# Mutational analysis of a minibinder against coenzyme PQQ synthesis protein D

The target is coenzyme PQQ synthesis protein D from Pelotomaculum.

Target sequence: MKPDSRYALRAGTRFRHEDFGGIVYQRDADRLHIIRSRLAVRLLTLAGTGTVNEIAAGLAAGSSNEKAVRDRVLEALCRLEELGIIYEIQHLDNAAEGAGMPDLADHRQV

Starting minibinder sequence: SIEEYRKELRELLKKATNKKAIAFIVLIILAVDENGRPPTEEELKELMKKAEKIEVTIIDEDD

Backbone model:
Amino acid sequence: MKPDSRYALRAGTRFRHEDFGGIVYQRDADRLHIIRSRLAVRLLTLAGTGTVNEIAAGLAAGSSNEKAVRDRVLEALCRLEELGIIYEIQHLDNAAEGAGMPDLADHRQV
Amino acid sequence: SIEEYRKELRELLKKATNKKAIAFIVLIILAVDENGRPPTEEELKELMKKAEKIEVTIIDEDD
């Protein structure tokens, strides 16, 4: 999964929080995932709120080892994608438009 | 009460290790959420058959 992409739950995927973590159910695929990883629950909750980089940076902020947190985030996202729970939005959208946020670009890009 | 029923289902889910039992319990929880009542006996039979076909994965904290 690319760091500048977004991710979302696959269509027809139900995610619900539980006190032990979460439940992911994909009725059309006959798949059920029991989520006990707090990180995985956080990542599923944050789906669609930012890019992989933005979400990883937010979760790593203030930690004593930001690289280790970022690496765990990337590994967890790859696992969730491999299981078919999330997908990379870049494959569903025409992502050819712009390399960034052009109306803010003067101060952000430099 | 329906709240006690849901609570018992959640407790069973926490203790379950058999993947088919896990799937069955989750299907019951989802049916209760959708219908606001416990499943009938006939509905339970159908959920059990569905549970036999469900692929279950557990994502643990150690990941």

All structures and binding effects described here are computed predictions, not laboratory measurements.

## 1. Binder positions 26 and 27

V26->I + L27->Y ranks far worse than the starting design, which remains the template, the best design so far and the basis for the next mutations. Both positions lie in binder helix 2, facing the target's strands. I26 keeps the valine's contacts with target I23 and L32 and adds I34, while Y27 rests against target Y25 as the leucine does. The larger side chains may fit this surface poorly, but the contacts neither explain the drop nor single out either mutation.

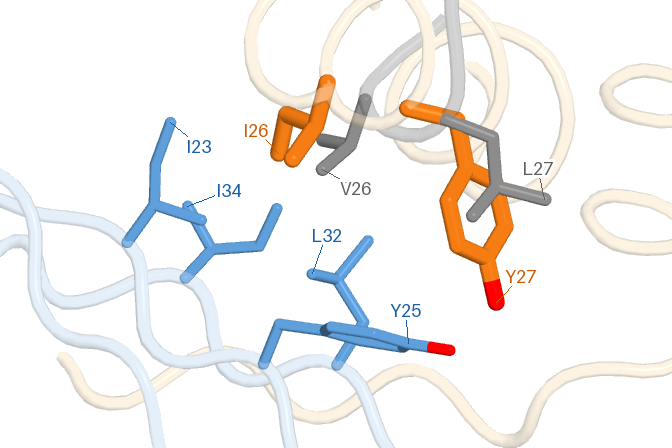
V26->I + L27->Y with target I23, Y25, L32 and I34, showing old side chains in gray, new ones in orange and target residues in blue. The close-ups each come from a single predicted structure, whose polar contacts are dashed; some don't hold up in repeat predictions, and the text doesn't count them.

## 2. Binder position 54

I54->F underperforms in silico and is dropped. This residue sits in the loop leading into the binder's strand, where isoleucine and phenylalanine both touch target Y25, D30, R31 and L32. Since the partners are unchanged, the site may suit a branched aliphatic shape better than a flat ring.

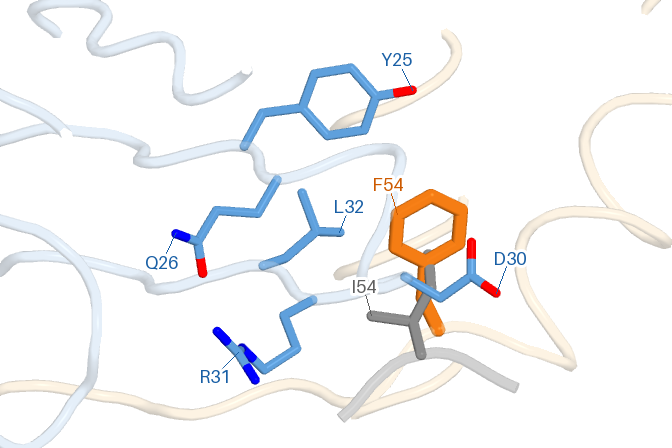
I54->F beside target Y25, D30, R31 and L32.

## 3. Binder positions 7 and 59

K7->A + I59->M ranks about level with the template and is not retained. Position 7, in helix 1, has no lasting target contact as either residue. In the binder's strand, I59 contacts target I35 and L83. The longer methionine keeps I35 and exchanges L83 for A40, R79 and L80 on the target's helices. It preserves backbone hydrogen bonds to target I34 and R36 but loses the one to S37, so gains and losses may cancel.

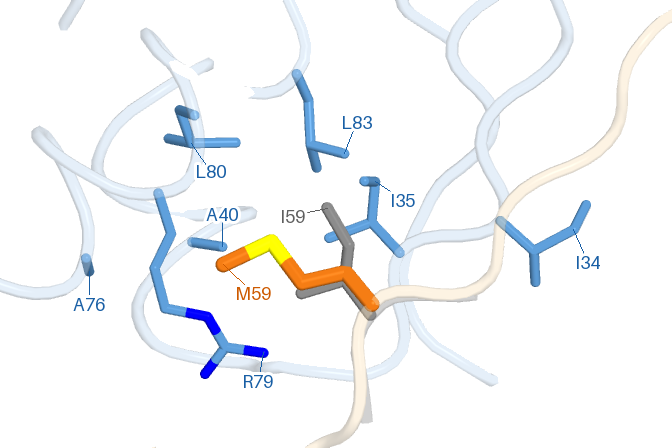
I59->M among target I34, I35, A40, A76, R79, L80 and L83.

## 4. Binder position 13

L13->M comes out ahead in the prediction and becomes the template. From helix 1, the leucine contacts target F20, whereas methionine also reaches target I34. A flexible, nonpolar chain plausibly fills the space between these hydrophobic residues better. Binder R10 also gains contact with target F20, and binder L30 with target R16, although binder I54 and I58 lose some packing.

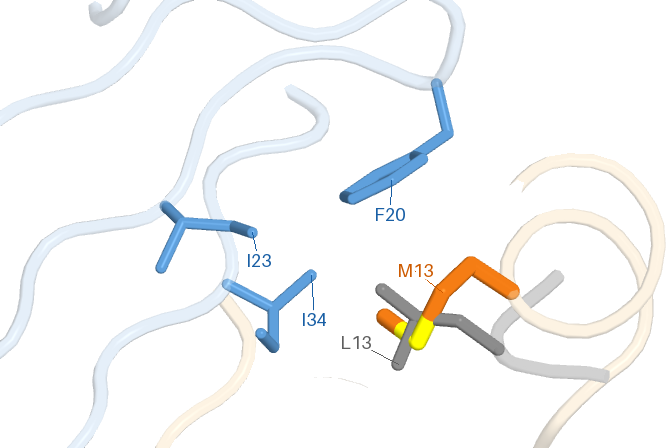
L13->M with target F20, I23 and I34.

## 5. Binder positions 14 and 33

With K14->N + D33->W, the modelled interface deteriorates, and the template stands. In helix 1, K14 grazes target D19 and F20, and asparagine grazes only F20. In helix 2, D33 forms a salt bridge with target R16 but lies near the like-charged target E18. Tryptophan instead lies against R16 and hydrogen-bonds to E18. Binder M13 loses target I34 and binder L27 loses target Y25, which may outweigh the new contacts, though neither mutation can be blamed individually.

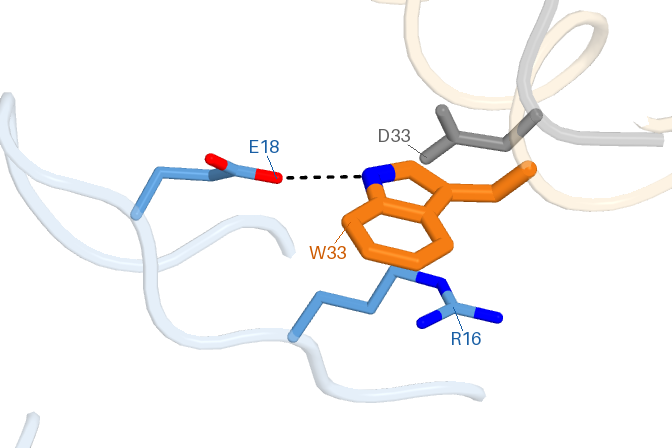
D33->W next to target R16 and E18.

## 6. Binder positions 13 and 63

M13->L + D63->Q is computed to be unfavorable and is discarded. The C-terminal residue only brushes target R79, whether aspartate or glutamine. Restoring leucine at position 13 removes its contact with target I34, and binder R10 loses target F20. This mirrors design 4 and points to the reversion as the likelier cause.

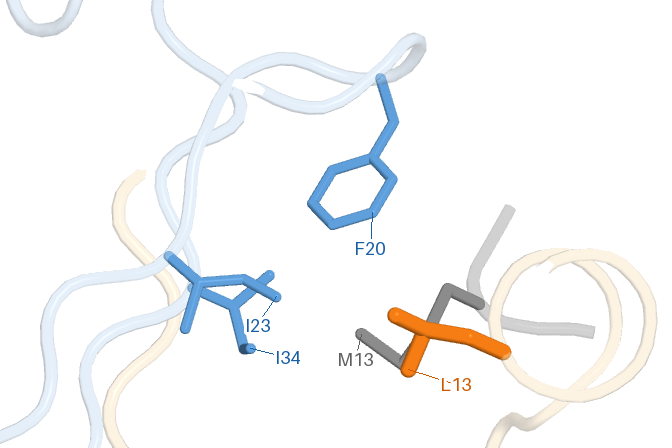
M13->L with target F20, I23 and I34.

## 7. Binder positions 30 and 55

L30->V + E55->V falls far behind in the prediction, leaving the template unchanged. L30, in helix 2, lies against target R16 and Y25, while the shorter valine loses Y25 and scarcely reaches R16. Strand position 55 keeps its backbone hydrogen bonds to target D30 and L32. Lost packing at position 30 is therefore the more plausible explanation, although the salt bridge between binder E61 and target R38 also disappears.

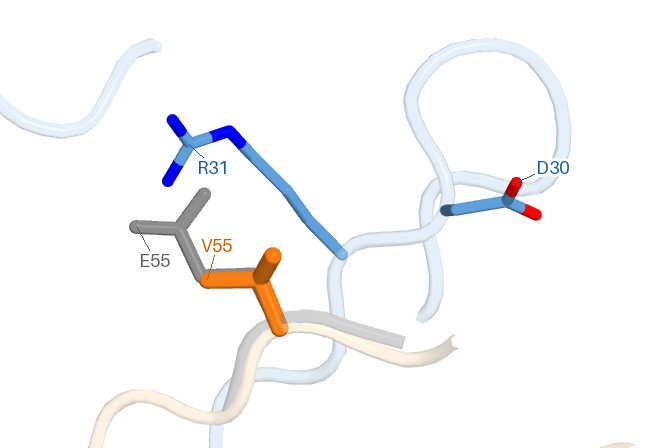
E55->V near target D30 and R31.

## 8. Binder positions 54 and 62

I54->E + D62->F underperforms by a wide margin in silico and is not carried forward. Glutamate at position 54 gives up the isoleucine's contacts with target Y25 and L32, consistent with a charge being ill suited to this nonpolar patch. In the C-terminal tail, D62 has no persistent partner, whereas phenylalanine meets target S37, A76 and R79. Binder M13 also loses target I34. The new tail contacts evidently do not rescue the pair.

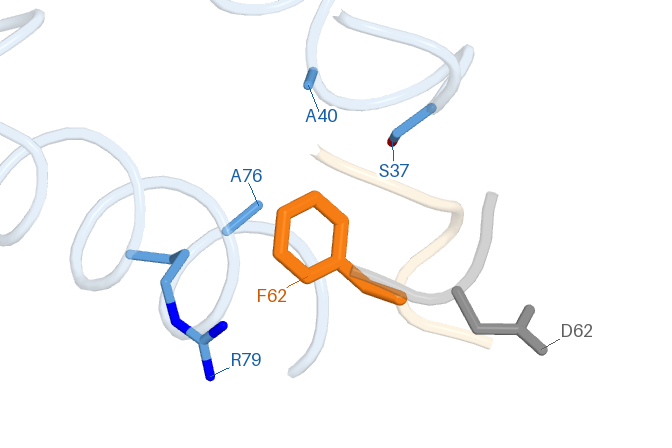
D62->F with target S37, A40, A76 and R79.

## 9. Binder positions 22 and 33

I22->V + D33->E ranks far worse, so the template is kept. Both mutations are conservative changes in helix 2. V22 still contacts target I34, and E33 retains the salt bridge to target R16 while also lying along its side chain. However, binder L27 and I54 both lose target Y25, and binder L30 loses target R16. The pair may shift the helix on the target, but which mutation is responsible is unresolved.

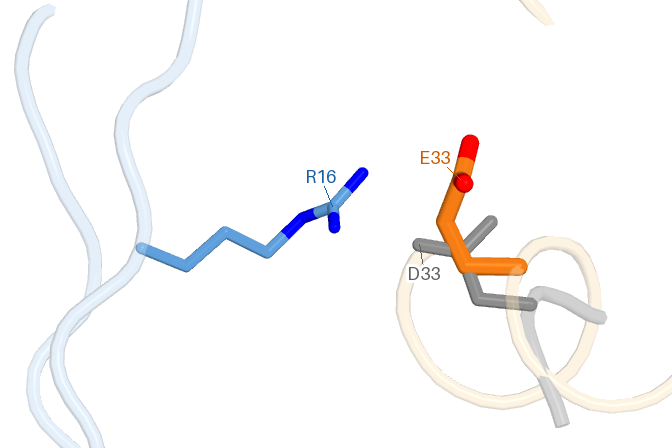
D33->E beside target R16.

## 10. Binder positions 54 and 62

I54->H + D62->W is computed to be strongly unfavorable and is set aside. Histidine replaces nonpolar contact with target Y25 by a hydrogen bond and touches target D30 and L32. W62 spreads over target S37, A40, A76 and R79. Meanwhile, binder V56 loses target L32, and binder E61 loses its salt bridge to target R38. Designs 2 and 8 also implicate the removal of I54, although an aromatic residue at position 62 may carry its own cost.

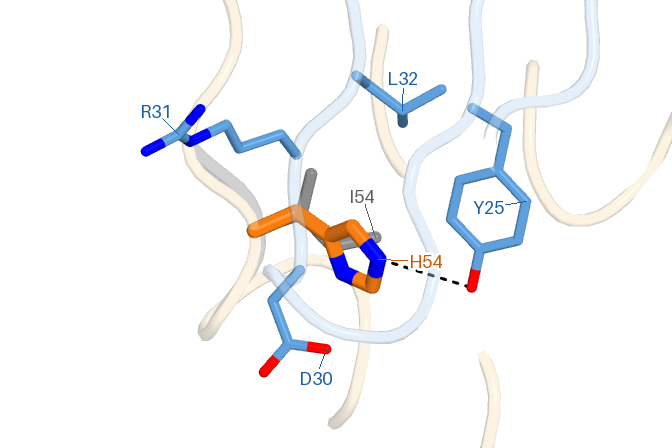
I54->H with target Y25, D30, R31 and L32.

## 11. Binder positions 59 and 62

With I59->M + D62->E, the modelled interface improves, and both mutations enter the template. M59 reaches target I35, A40, A76, R79 and L80, this time keeping the backbone hydrogen bond to S37 along with those to I34 and R36. E62 hydrogen-bonds to target S37, which the shorter aspartate does not. Because M59 brings no net gain in design 3, the benefit may come from E62 or from the combination, but neither is tested alone.

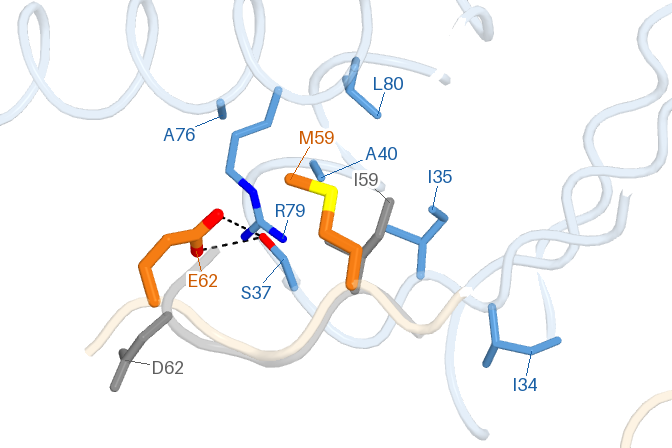
I59->M + D62->E among target I34, I35, S37, A40, A76, R79 and L80.

## 12. Binder positions 33 and 50

D33->V + K50->E outperforms the template in silico and replaces it. Valine gives up the salt bridge to target R16 but stays in contact with that side chain. In helix 3, K50 has no stable partner, while E50 lightly touches target R27, whose positive charge should suit it better. Binder L30 and E34 now engage target R14, the latter through a salt bridge, and binder R10 switches its salt bridge from target E18 to D19. This rearrangement may underlie the gain, which belongs to the pair.

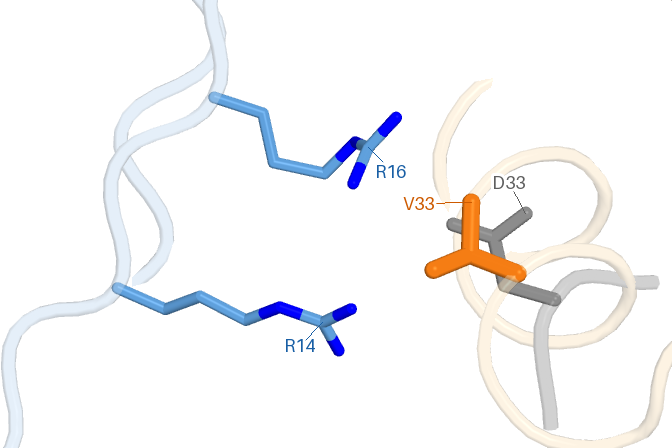
D33->V with target R14 and R16.

## 13. Binder positions 34 and 61

E34->D + E61->K leaves the ranking essentially unchanged and is not adopted. At the end of helix 2, D34 keeps the salt bridge to target R14 with less packing. In the tail, E61 contacts target S37 and binds target R38 through a salt bridge and a hydrogen bond to its backbone. Lysine loses these and lies against target R36, which in turn loses its salt bridge to binder D60. The absence of a penalty suggests that these tail interactions contribute little.

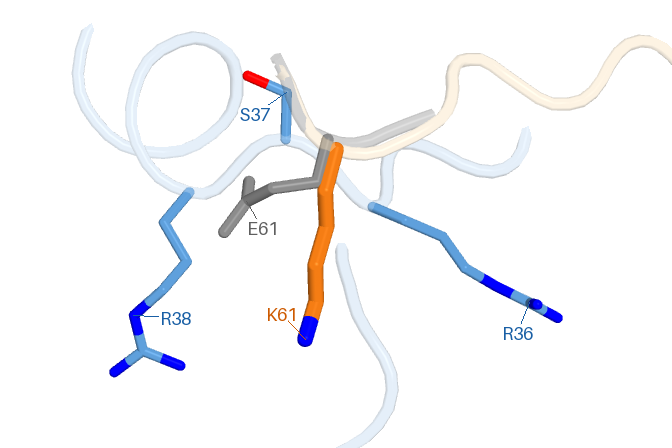
E61->K near target R36, S37 and R38.

## 14. Binder position 55

E55->D is computed to be neutral, and the template keeps glutamate. Both residues pair with target D30 and L32 through backbone hydrogen bonds, which shortening the side chain leaves intact.

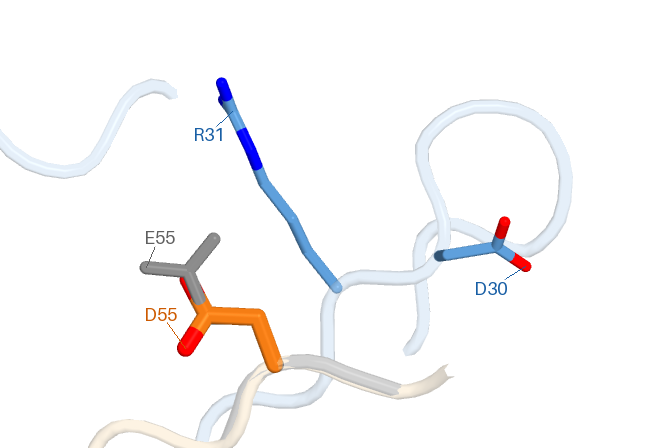
E55->D beside target D30 and R31.

## 15. Binder position 55

E55->W comes out about even in the prediction and is not kept. The backbone bonds to target D30 and L32 persist, the ring finds no partner, and binder T57 gains contact with target L83. Tolerance of both aspartate and tryptophan suggests that this position acts mainly through its backbone, supporting L30->V as the likelier liability in design 7.

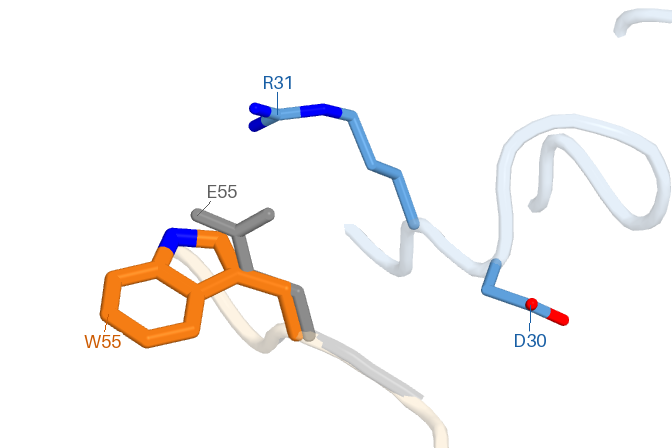
E55->W beside target D30 and R31.

## 16. Binder position 27

L27->K ranks about the same as the template, which stays in place. Lysine exchanges the leucine's nonpolar contact with target Y25 for a hydrogen bond, and binder L30 loses target R14. The tyrosine offers both a ring and a hydroxyl, which may explain why either kind of contact serves here.

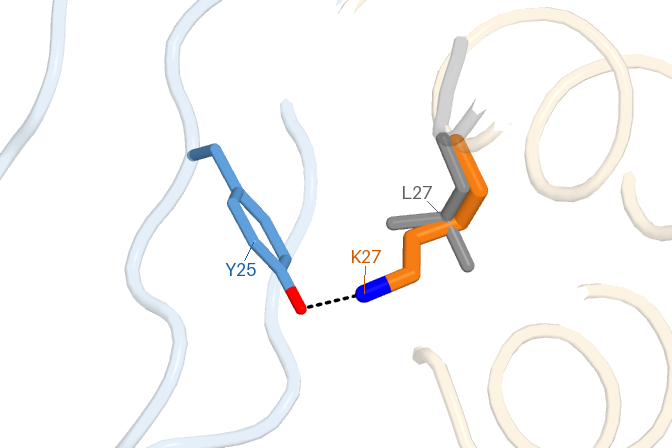
L27->K next to target Y25.

## Final design and target preferences

The best design overall is design 12, which carries L13->M + D33->V + K50->E + I59->M + D62->E. It ranks far better than the starting design, and its interface is predicted with confidence.

Final sequence: SIEEYRKELRELMKKATNKKAIAFIVLIILAVVENGRPPTEEELKELMKEAEKIEVTIMDEED

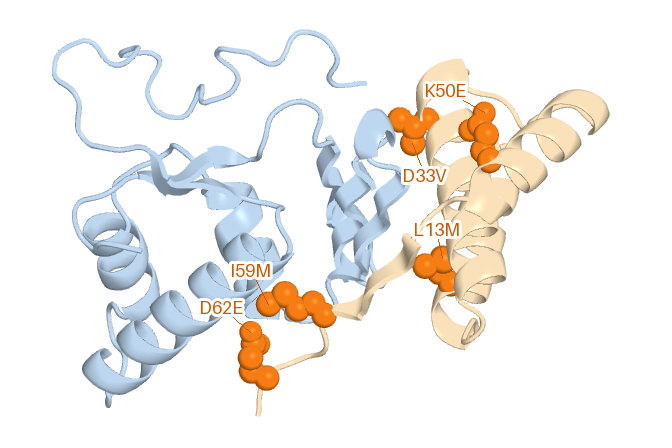
The final complex, with the target in pale blue, the binder in pale orange and side chains that differ from the start as orange spheres.

The predictions favor a binder strand that pairs with the target's edge, with binder positions 55, 57 and 59 hydrogen-bonding to the backbone from target D30 to S37. The side chain at position 55 can vary widely. Beside this strand, the modelled interface rests on nonpolar residues: binder M13 against target F20 and I34, binder I22 and V26 over target I34, I23 and L32, and binder L30 and I54 against target Y25. Methionine is preferred to leucine at position 13, while position 27 accepts leucine or lysine.

Around this core, the predictions favor binder M59, reaching toward the target's helices, together with E62, which meets target S37 and R79 in the final model. They also favor binder V33 together with E50, near target R16 and R27 respectively. A salt bridge from position 33 or 61 appears dispensable, and either acidic residue at position 34 can pair with target R14.

The predictions argue against replacing I54 with an aromatic or charged residue, and probably against shortening L30. Enlarging positions 26 and 27 together, or combining V22 with E33, is also strongly disfavored. Tryptophan at position 33 and aromatics at position 62 add contacts but appear only in paired designs that rank worse, so extra contact alone is a poor guide to predicted binding.